# Shaping a minibinder for a GIY-YIG nuclease family protein

Our target is a GIY-YIG nuclease family protein from Actinomycetes, and the sequence we have may be just one domain of it.

Target sequence: MTPRLLRLRPWLIRALIPTDHIGTYLLYNGDGDLTYVGRSDTDIRRRLIRHSIDRQAEYFTYDIHHSVTSAFDVECALFHLHAGVLSNRLHPDKPDFHQAICIFCSIPQRRSKHS

We begin with a helical minibinder of 91 residues: MKATKEQKELFKRVEKSGAIDGFYERAKEAGIELSPLELFLIINDDDEISDAADKVLDIKENGEDDEDSEELEAAFEEFLRLVRKAVKELQ

Co-folded model of the target and the binder:
Amino acid sequence: MTPRLLRLRPWLIRALIPTDHIGTYLLYNGDGDLTYVGRSDTDIRRRLIRHSIDRQAEYFTYDIHHSVTSAFDVECALFHLHAGVLSNRLHPDKPDFHQAICIFCSIPQRRSKHS
Amino acid sequence: MKATKEQKELFKRVEKSGAIDGFYERAKEAGIELSPLELFLIINDDDEISDAADKVLDIKENGEDDEDSEELEAAFEEFLRLVRKAVKELQ
């Protein structure tokens, strides 16, 4: 199923996303290609607005999480699933003051059949 | 002006948040005859209008500039000018 892409615009981010929420997000370029995965442990709205101001993408998708551990697990999963296409320079950071481990660093990635 | 099912679903989320309400009331006061859905589509599809809406919301959120009412009014007037232009091009 093709994800429904949202324009990465501050007015839309403010309309859809409450302040002070934990979340994960994906950024897409103008061609609709996934380029970046991210997480905020405090305020995903602010993080996305910063990305928009910095003109880092044209579209995004997001999910609200109720715990930093859930957001970290999802960010890690997305990072490893899409590692071949992402512009992320670094593996996701562990959340502060939590004993969280990326369970996907020890799992071999599946080989794509398209290359 | 046509809206896809996906656009209508997104509009419902935006409408529920109340984000469109201020823009709609100001457009209505200015004599611009658009439904809230039509206004949403215009804002969401036009980069210049989105930028104008972004500025309005940024001023409202910061609150610290209290002749904000002058700055805010100017930002709304620019937004309305752009919306009028877009509506005229649709006719």

The site lies near the target's N terminus. A loop carrying R4, L6, R7 and R9 leads into a helical stretch with P10, W11, L12, R14, A15 and L16, and Y62 joins in from a strand. The binder meets this mix of nonpolar and positively charged residues with its first four helices, gathering several side chains around W11 and pairing acidic ones with the arginines.

All structures and binding effects here are computed rather than measured, and they may be mistaken. Each trial makes one swap in the binder and compares it with the best design so far, which we will call the current lead.

## Trial 1: Q7->E

With Q7->E introduced, the binder's predicted affinity for the target holds about steady. Neither glutamine nor glutamate makes a lasting contact from this spot in helix 1, so the added negative charge finds no arginine to pair with. The starting design remains the current lead.

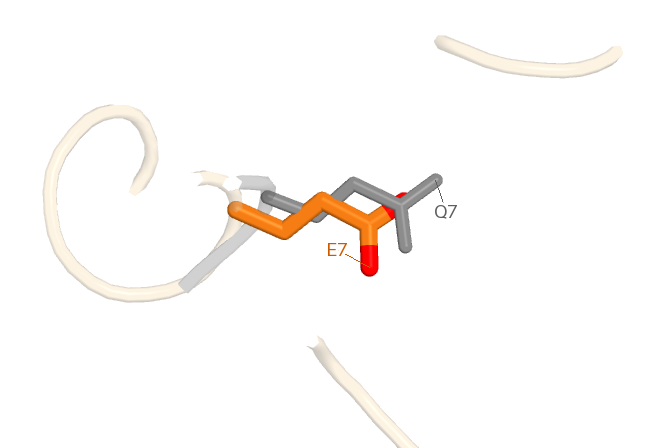
Q7->E, with the old side chain gray and the new one orange; target residues, blue in these close-ups, are too distant to appear here. Throughout, dashed lines are the polar contacts of just the one model drawn; the text counts only contacts that most of the models share.

## Trial 2: I43->Y

Where I43->Y is made, the modelled affinity drops sharply. Isoleucine in helix 3 rests against the target's W11. Tyrosine does too, but the binder's A53 loses touch with that tryptophan. The larger ring probably crowds the space around W11, and we keep isoleucine.

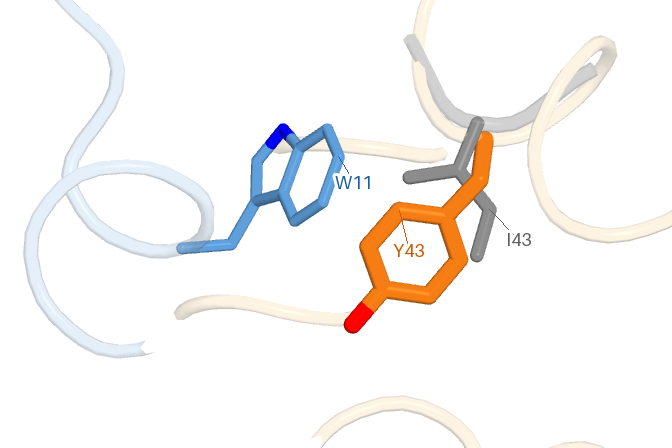
I43->Y beside the target's W11.

## Trial 3: S50->Y

For the S50->Y variant, the interface is predicted to bind far worse. The serine, in helix 4, hydrogen-bonds to the target's W11. With tyrosine there is no trustworthy model of the complex, so we cannot read its contacts. A bulky ring may simply not fit so close to the target, and the swap is dropped.

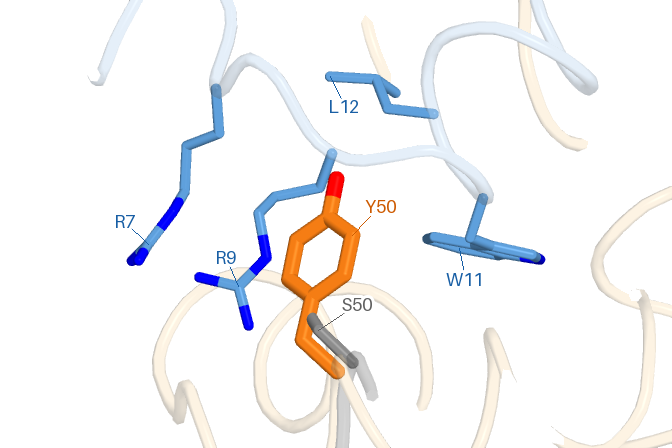
S50->Y with the target's R7, R9, W11 and L12.

## Trial 4: E61->T

With E61->T introduced, the computed affinity hardly moves. Glutamate in helix 4 forms salt bridges with the target's R14 and R45, whereas threonine only grazes R14. The binder's L57 and D58 also let go of R14, and its A53 of W11. So much change for so little effect suggests these contacts contribute little. The current lead stands.

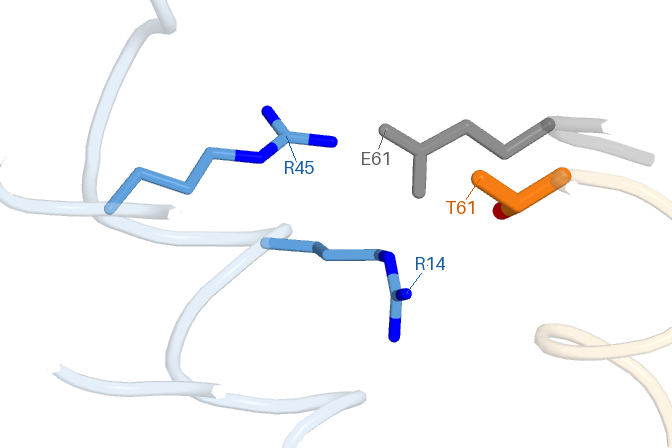
E61->T with the target's R14 and R45.

## Trial 5: D54->P

Where D54->P is made, the expected affinity falls steeply. This helix 4 aspartate lies against the target's P10 and W11 and hydrogen-bonds to the backbone of W11. The proline variant cannot be placed reliably on the target. Proline has no way to make that side-chain bond and tends to bend helices, either of which could explain the loss. Aspartate stays.

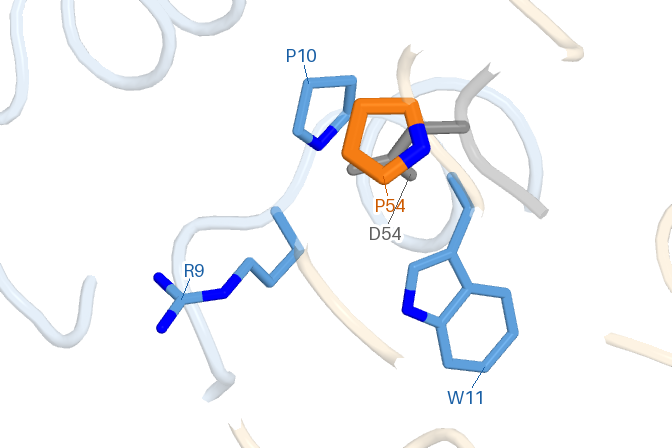
D54->P with the target's R9, P10 and W11.

## Trial 6: I20->E

For the I20->E variant, the modelled binding is much the same. Isoleucine in helix 2 touches the target's W11, while glutamate finds no stable partner, and the binder's E9 loses its salt bridge to the target's R4. Apparently not every neighbor of W11 matters equally. With nothing gained, we leave the swap behind.

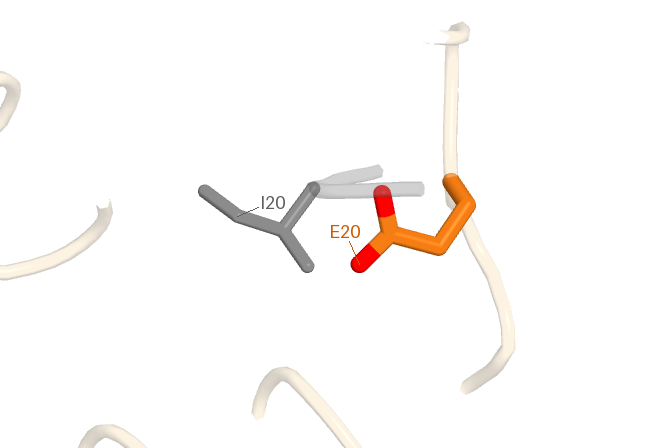
I20->E, with the old binder overlaid on the new pose and no target residue near enough to draw.

## Trial 7: S50->A

With S50->A introduced, the predicted affinity rises. Serine's hydrogen bond to the target's W11 disappears, and alanine nestles against the target's R9 instead. The binder's A53 parts from W11, and its L57 and D58 from R14.

Why might giving up a hydrogen bond help? A hydroxyl must shed water to enter an interface, and its new bond may not repay that cost. Alanine also favors a helix more than serine does and, unlike the tyrosine we tried, needs little room. This variant becomes the current lead.

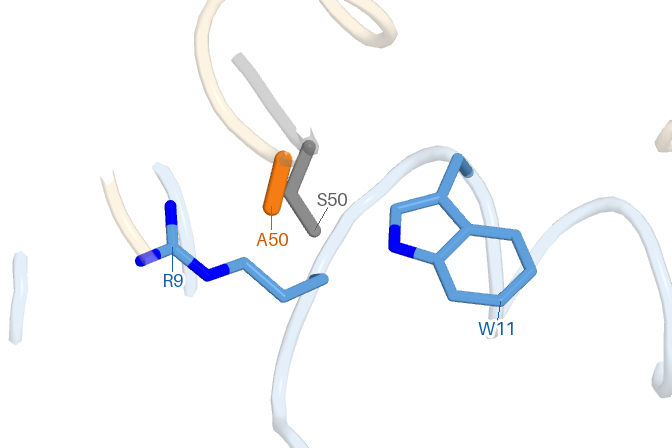
S50->A with the target's R9 and W11.

## Trial 8: L57->I

Where L57->I is made, the computed affinity is essentially preserved. Both side chains reach from helix 4 to the target's W11. They share the same size and nonpolar character, and the different branching seems not to matter. Leucine remains in the current lead.

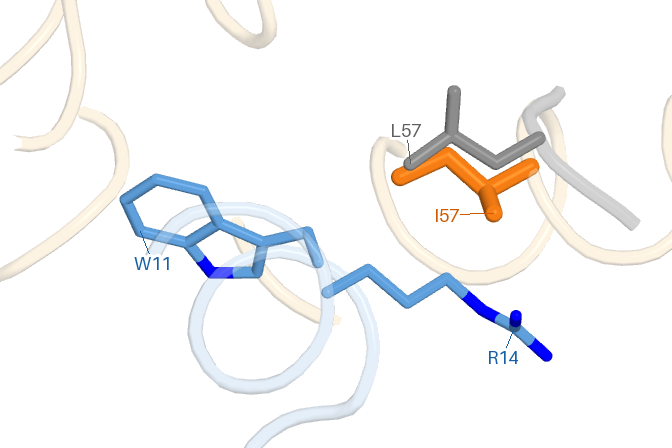
L57->I with the target's W11 and R14.

## Trial 9: F76->R

For the F76->R variant, the interface is predicted to bind about as before. Chemically this is a big change, from an aromatic ring to a positive charge, but neither residue engages the target from helix 5. We do not carry it forward.

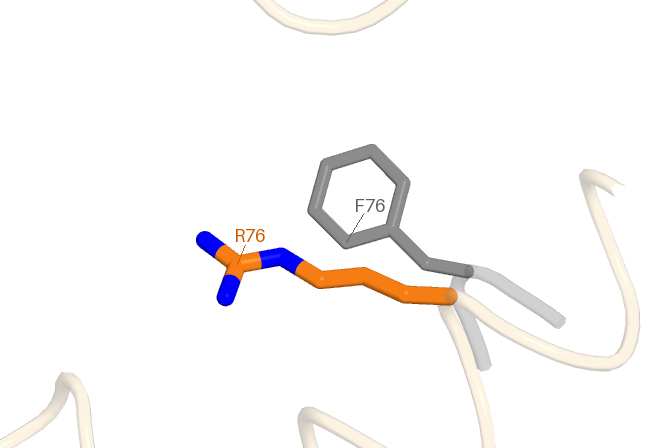
F76->R, with no target residue close enough to show.

## Trial 10: V14->T

With V14->T introduced, the modelled affinity falls. Valine in helix 1 sits against the target's W11 and A15; threonine keeps A15 and trades W11 for L16. The two are nearly the same shape, so the likely trouble is a hydroxyl replacing a methyl group in nonpolar surroundings. We keep valine.

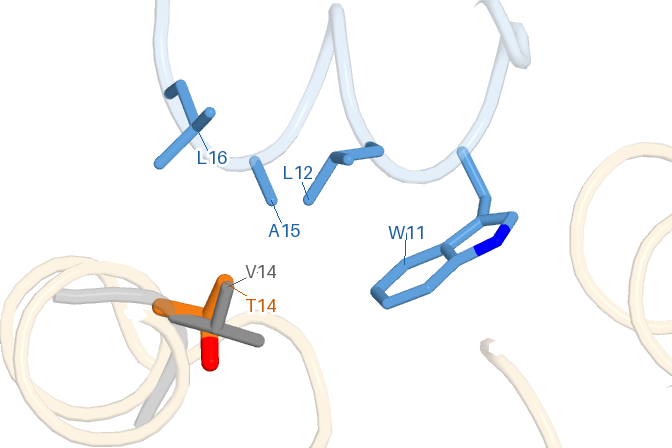
V14->T with the target's W11, L12, A15 and L16.

## Trial 11: D54->R

Where D54->R is made, the expected affinity plunges. Aspartate had its close fit to the target's P10 and W11 and its bond to the W11 backbone; arginine yields no dependable bound structure. It brings a long, positive side chain toward an arginine-rich surface. Since proline also fared badly, the common cause may be the loss of a short hydrogen-bond acceptor. Aspartate stays again.

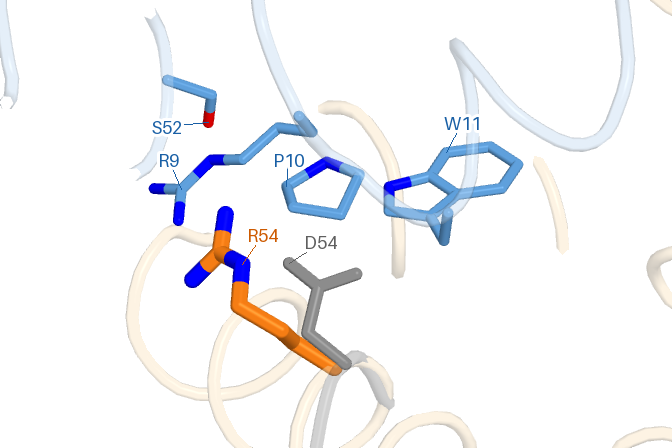
D54->R, overlaid on the earlier design's pose, with the target's R9, P10, W11 and S52.

## Trial 12: A19->I

For the A19->I variant, the interface is predicted to bind better. Alanine in helix 2 reaches only the target's A15, while isoleucine covers both A15 and R14. The binder's V14 meanwhile shifts its contact from W11 to L16. Arginine has a hydrocarbon stem beneath its charged tip, and the larger nonpolar side chain plausibly fills spare room beside it. The current lead now carries S50->A/A19->I.

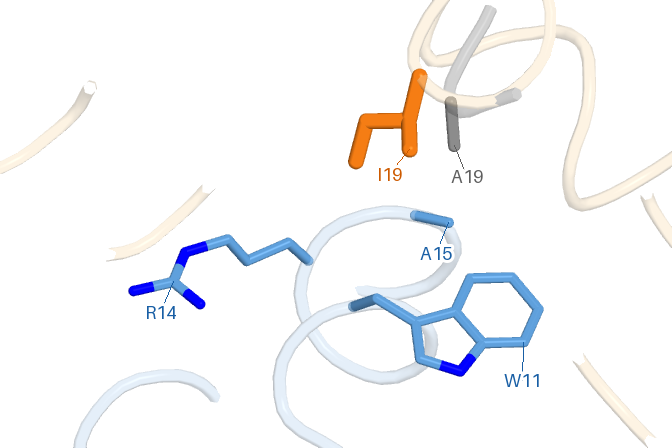
A19->I with the target's W11, R14 and A15.

## Trial 13: L10->F

With L10->F introduced, the computed affinity stays roughly level. Leucine in helix 1 contacts the target's L6 and L16, and phenylalanine contacts L6 and L12. The binder's V14 comes away from A15 and L16, and its E6 from R4. This patch of leucines seems to accept either nonpolar side chain, and the current lead is unchanged.

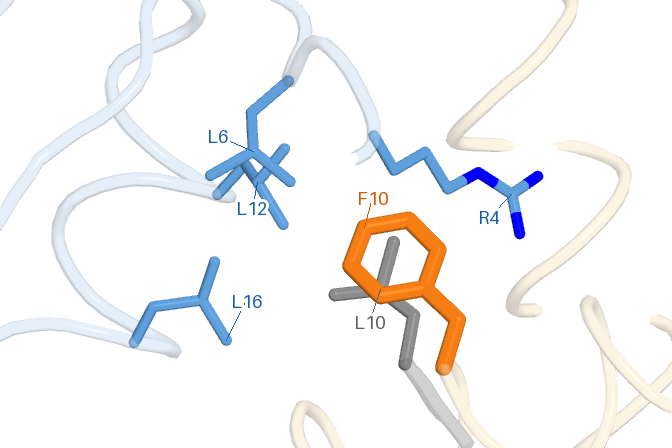
L10->F with the target's R4, L6, L12 and L16.

## Trial 14: L57->W

Where L57->W is made, the predicted affinity declines. Leucine leans on the target's W11, but tryptophan lies against R14 instead. The binder's E61 gains packing with R14 and a salt bridge to R45, evidently without making up the difference. Given that isoleucine was tolerated, this position probably wants a medium-sized side chain that stays on W11. We keep leucine.

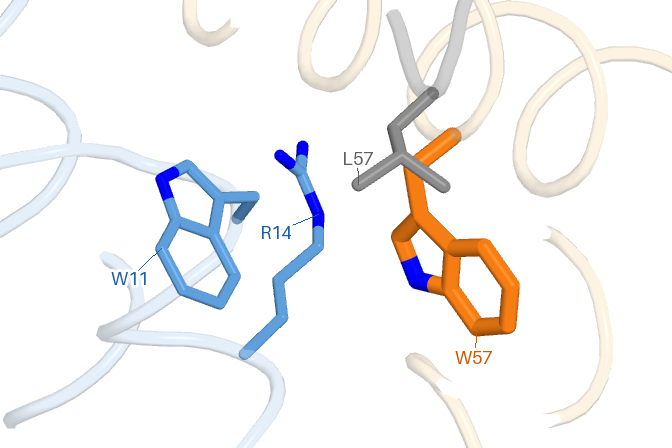
L57->W with the target's W11 and R14.

## Trial 15: N44->Y

For the N44->Y variant, the modelled binding is little different. Asparagine in helix 3 touches the target's W11 and makes a backbone hydrogen bond with R7. Tyrosine preserves both and adds packing against R7 and L12. The contacts do not explain why that extra surface brings no benefit, and the swap is set aside.

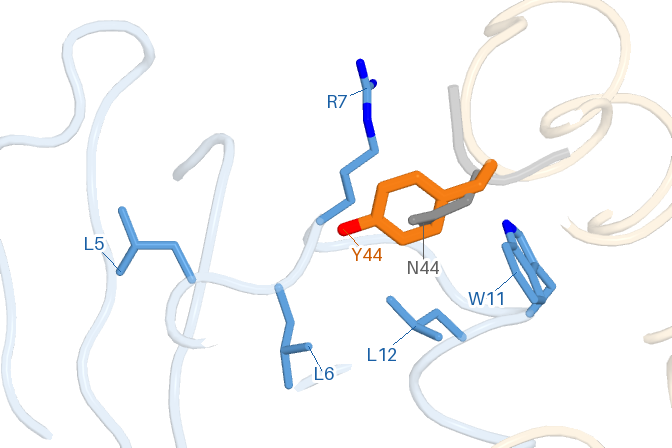
N44->Y with the target's L5, L6, R7, W11 and L12.

## Trial 16: D45->M

With D45->M introduced, the expected affinity remains about where it was. From this position in helix 3, aspartate and methionine alike only brush the target's R7. The charge is probably too peripheral to count for much, and the current lead stands.

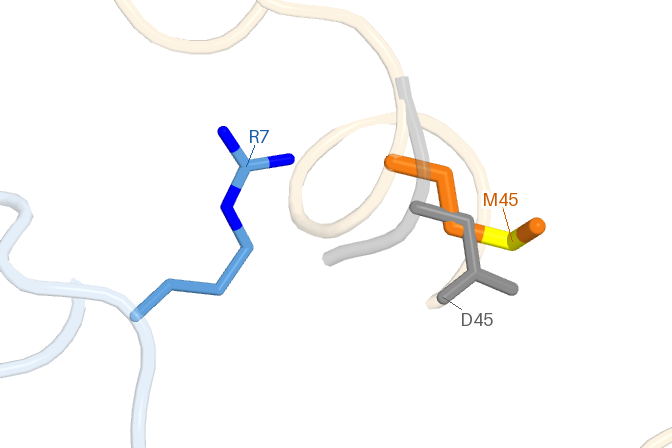
D45->M near the target's R7.

## Trial 17: S17->F

Where S17->F is made, the computed affinity drops a long way. Serine in helix 1 lies against the target's A15. Phenylalanine touches A15 and L16, and the binder's E61 gains a salt bridge to R45. Those additions do not account for the loss; perhaps the ring is too large for a spot where the two proteins approach closely. Serine stays.

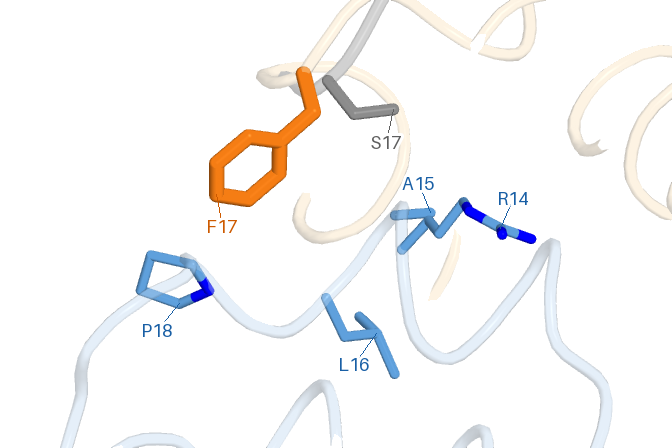
S17->F with the target's R14, A15, L16 and P18.

## Trial 18: D51->Y

For the D51->Y variant, the interface is predicted to bind about equally well. Aspartate in helix 4 forms a salt bridge with the target's R9, whereas tyrosine hydrogen-bonds to the target's R55. The binder's D47 and D54 lose their bridges to R7 and R9 respectively, but its D54 and D58 pair with R14, and its V14 returns to W11. The gains and losses seem to cancel, so we keep aspartate.

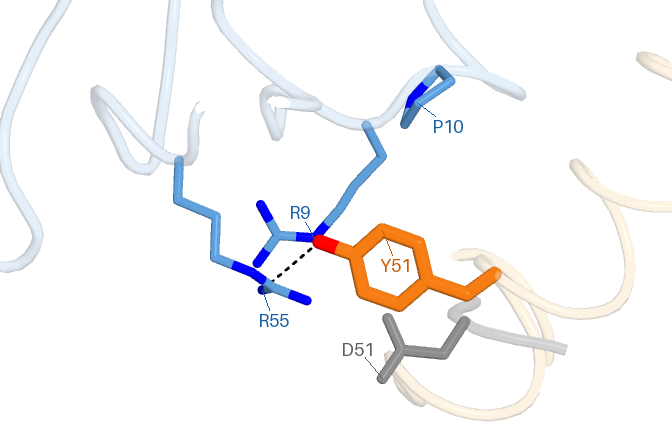
D51->Y with the target's R9, P10 and R55.

## Trial 19: E61->K

With E61->K introduced, the modelled affinity is largely unchanged. Glutamate's salt bridge to the target's R14 gives way to simple packing between lysine and that arginine. With threonine and now a reversed charge both tolerated, this bridge looks dispensable. The swap is not adopted.

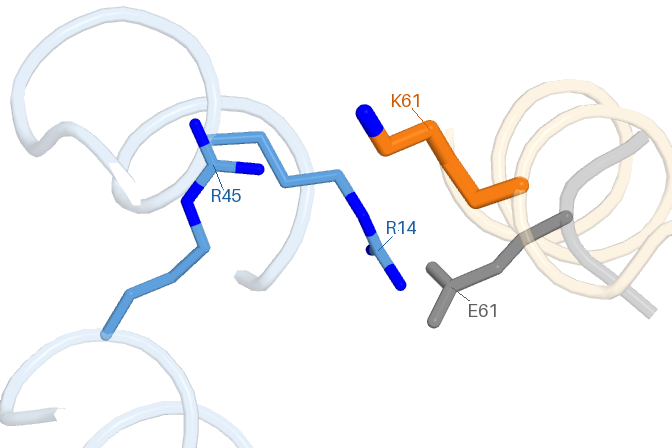
E61->K with the target's R14 and R45.

## What this target wants from a binder

The best design overall carries S50->A/A19->I. It is predicted to bind far better than the starting design, and its interface is modelled with confidence.

Final sequence: MKATKEQKELFKRVEKSGIIDGFYERAKEAGIELSPLELFLIINDDDEIADAADKVLDIKENGEDDEDSEELEAAFEEFLRLVRKAVKELQ

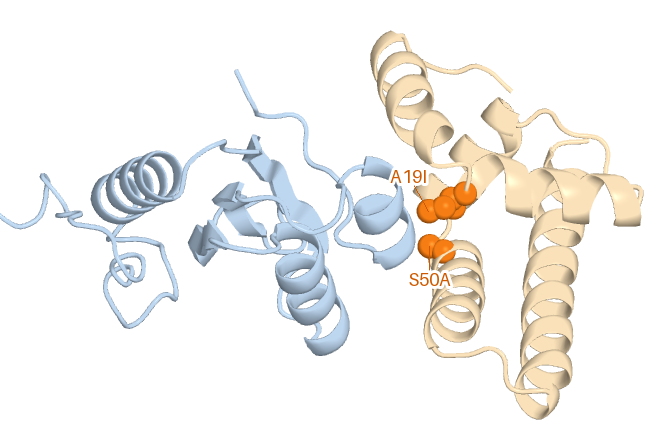
The whole final complex, with the target pale blue, the binder pale orange and the side chains that differ from the start as orange spheres.

The predictions favor a well-fitted, mostly nonpolar cradle for the target's W11, supplied by the binder's F40, I43, N44 and L57. Keep isoleucine at 43, and leucine or isoleucine at 57. Alongside them, keep D54, which bonds to the W11 backbone and pairs with the target's R9; both proline and arginine there carry a heavy predicted cost.

Around that center, the predictions favor matching each side chain to the room available. Binder position 50 does best with a small, nonpolar alanine against the target's R9, while position 19 benefits from a larger isoleucine over R14 and A15. Facing the target's A15, position 14 prefers valine to the more polar threonine, and position 17 prefers serine to phenylalanine. Position 10 accepts leucine or phenylalanine against the target's L6.

Acidic side chains suit the surrounding arginines, but the salt bridges from binder positions 51 and 61 appear replaceable, and the swaps at 7, 20, 45 and 76 make little difference. Above all, the predictions argue against large aromatic rings at 17, 43, 50 and 57. Tyrosine is tolerated at 44 and 51, but against this target, touching more residues does not by itself mean better predicted binding.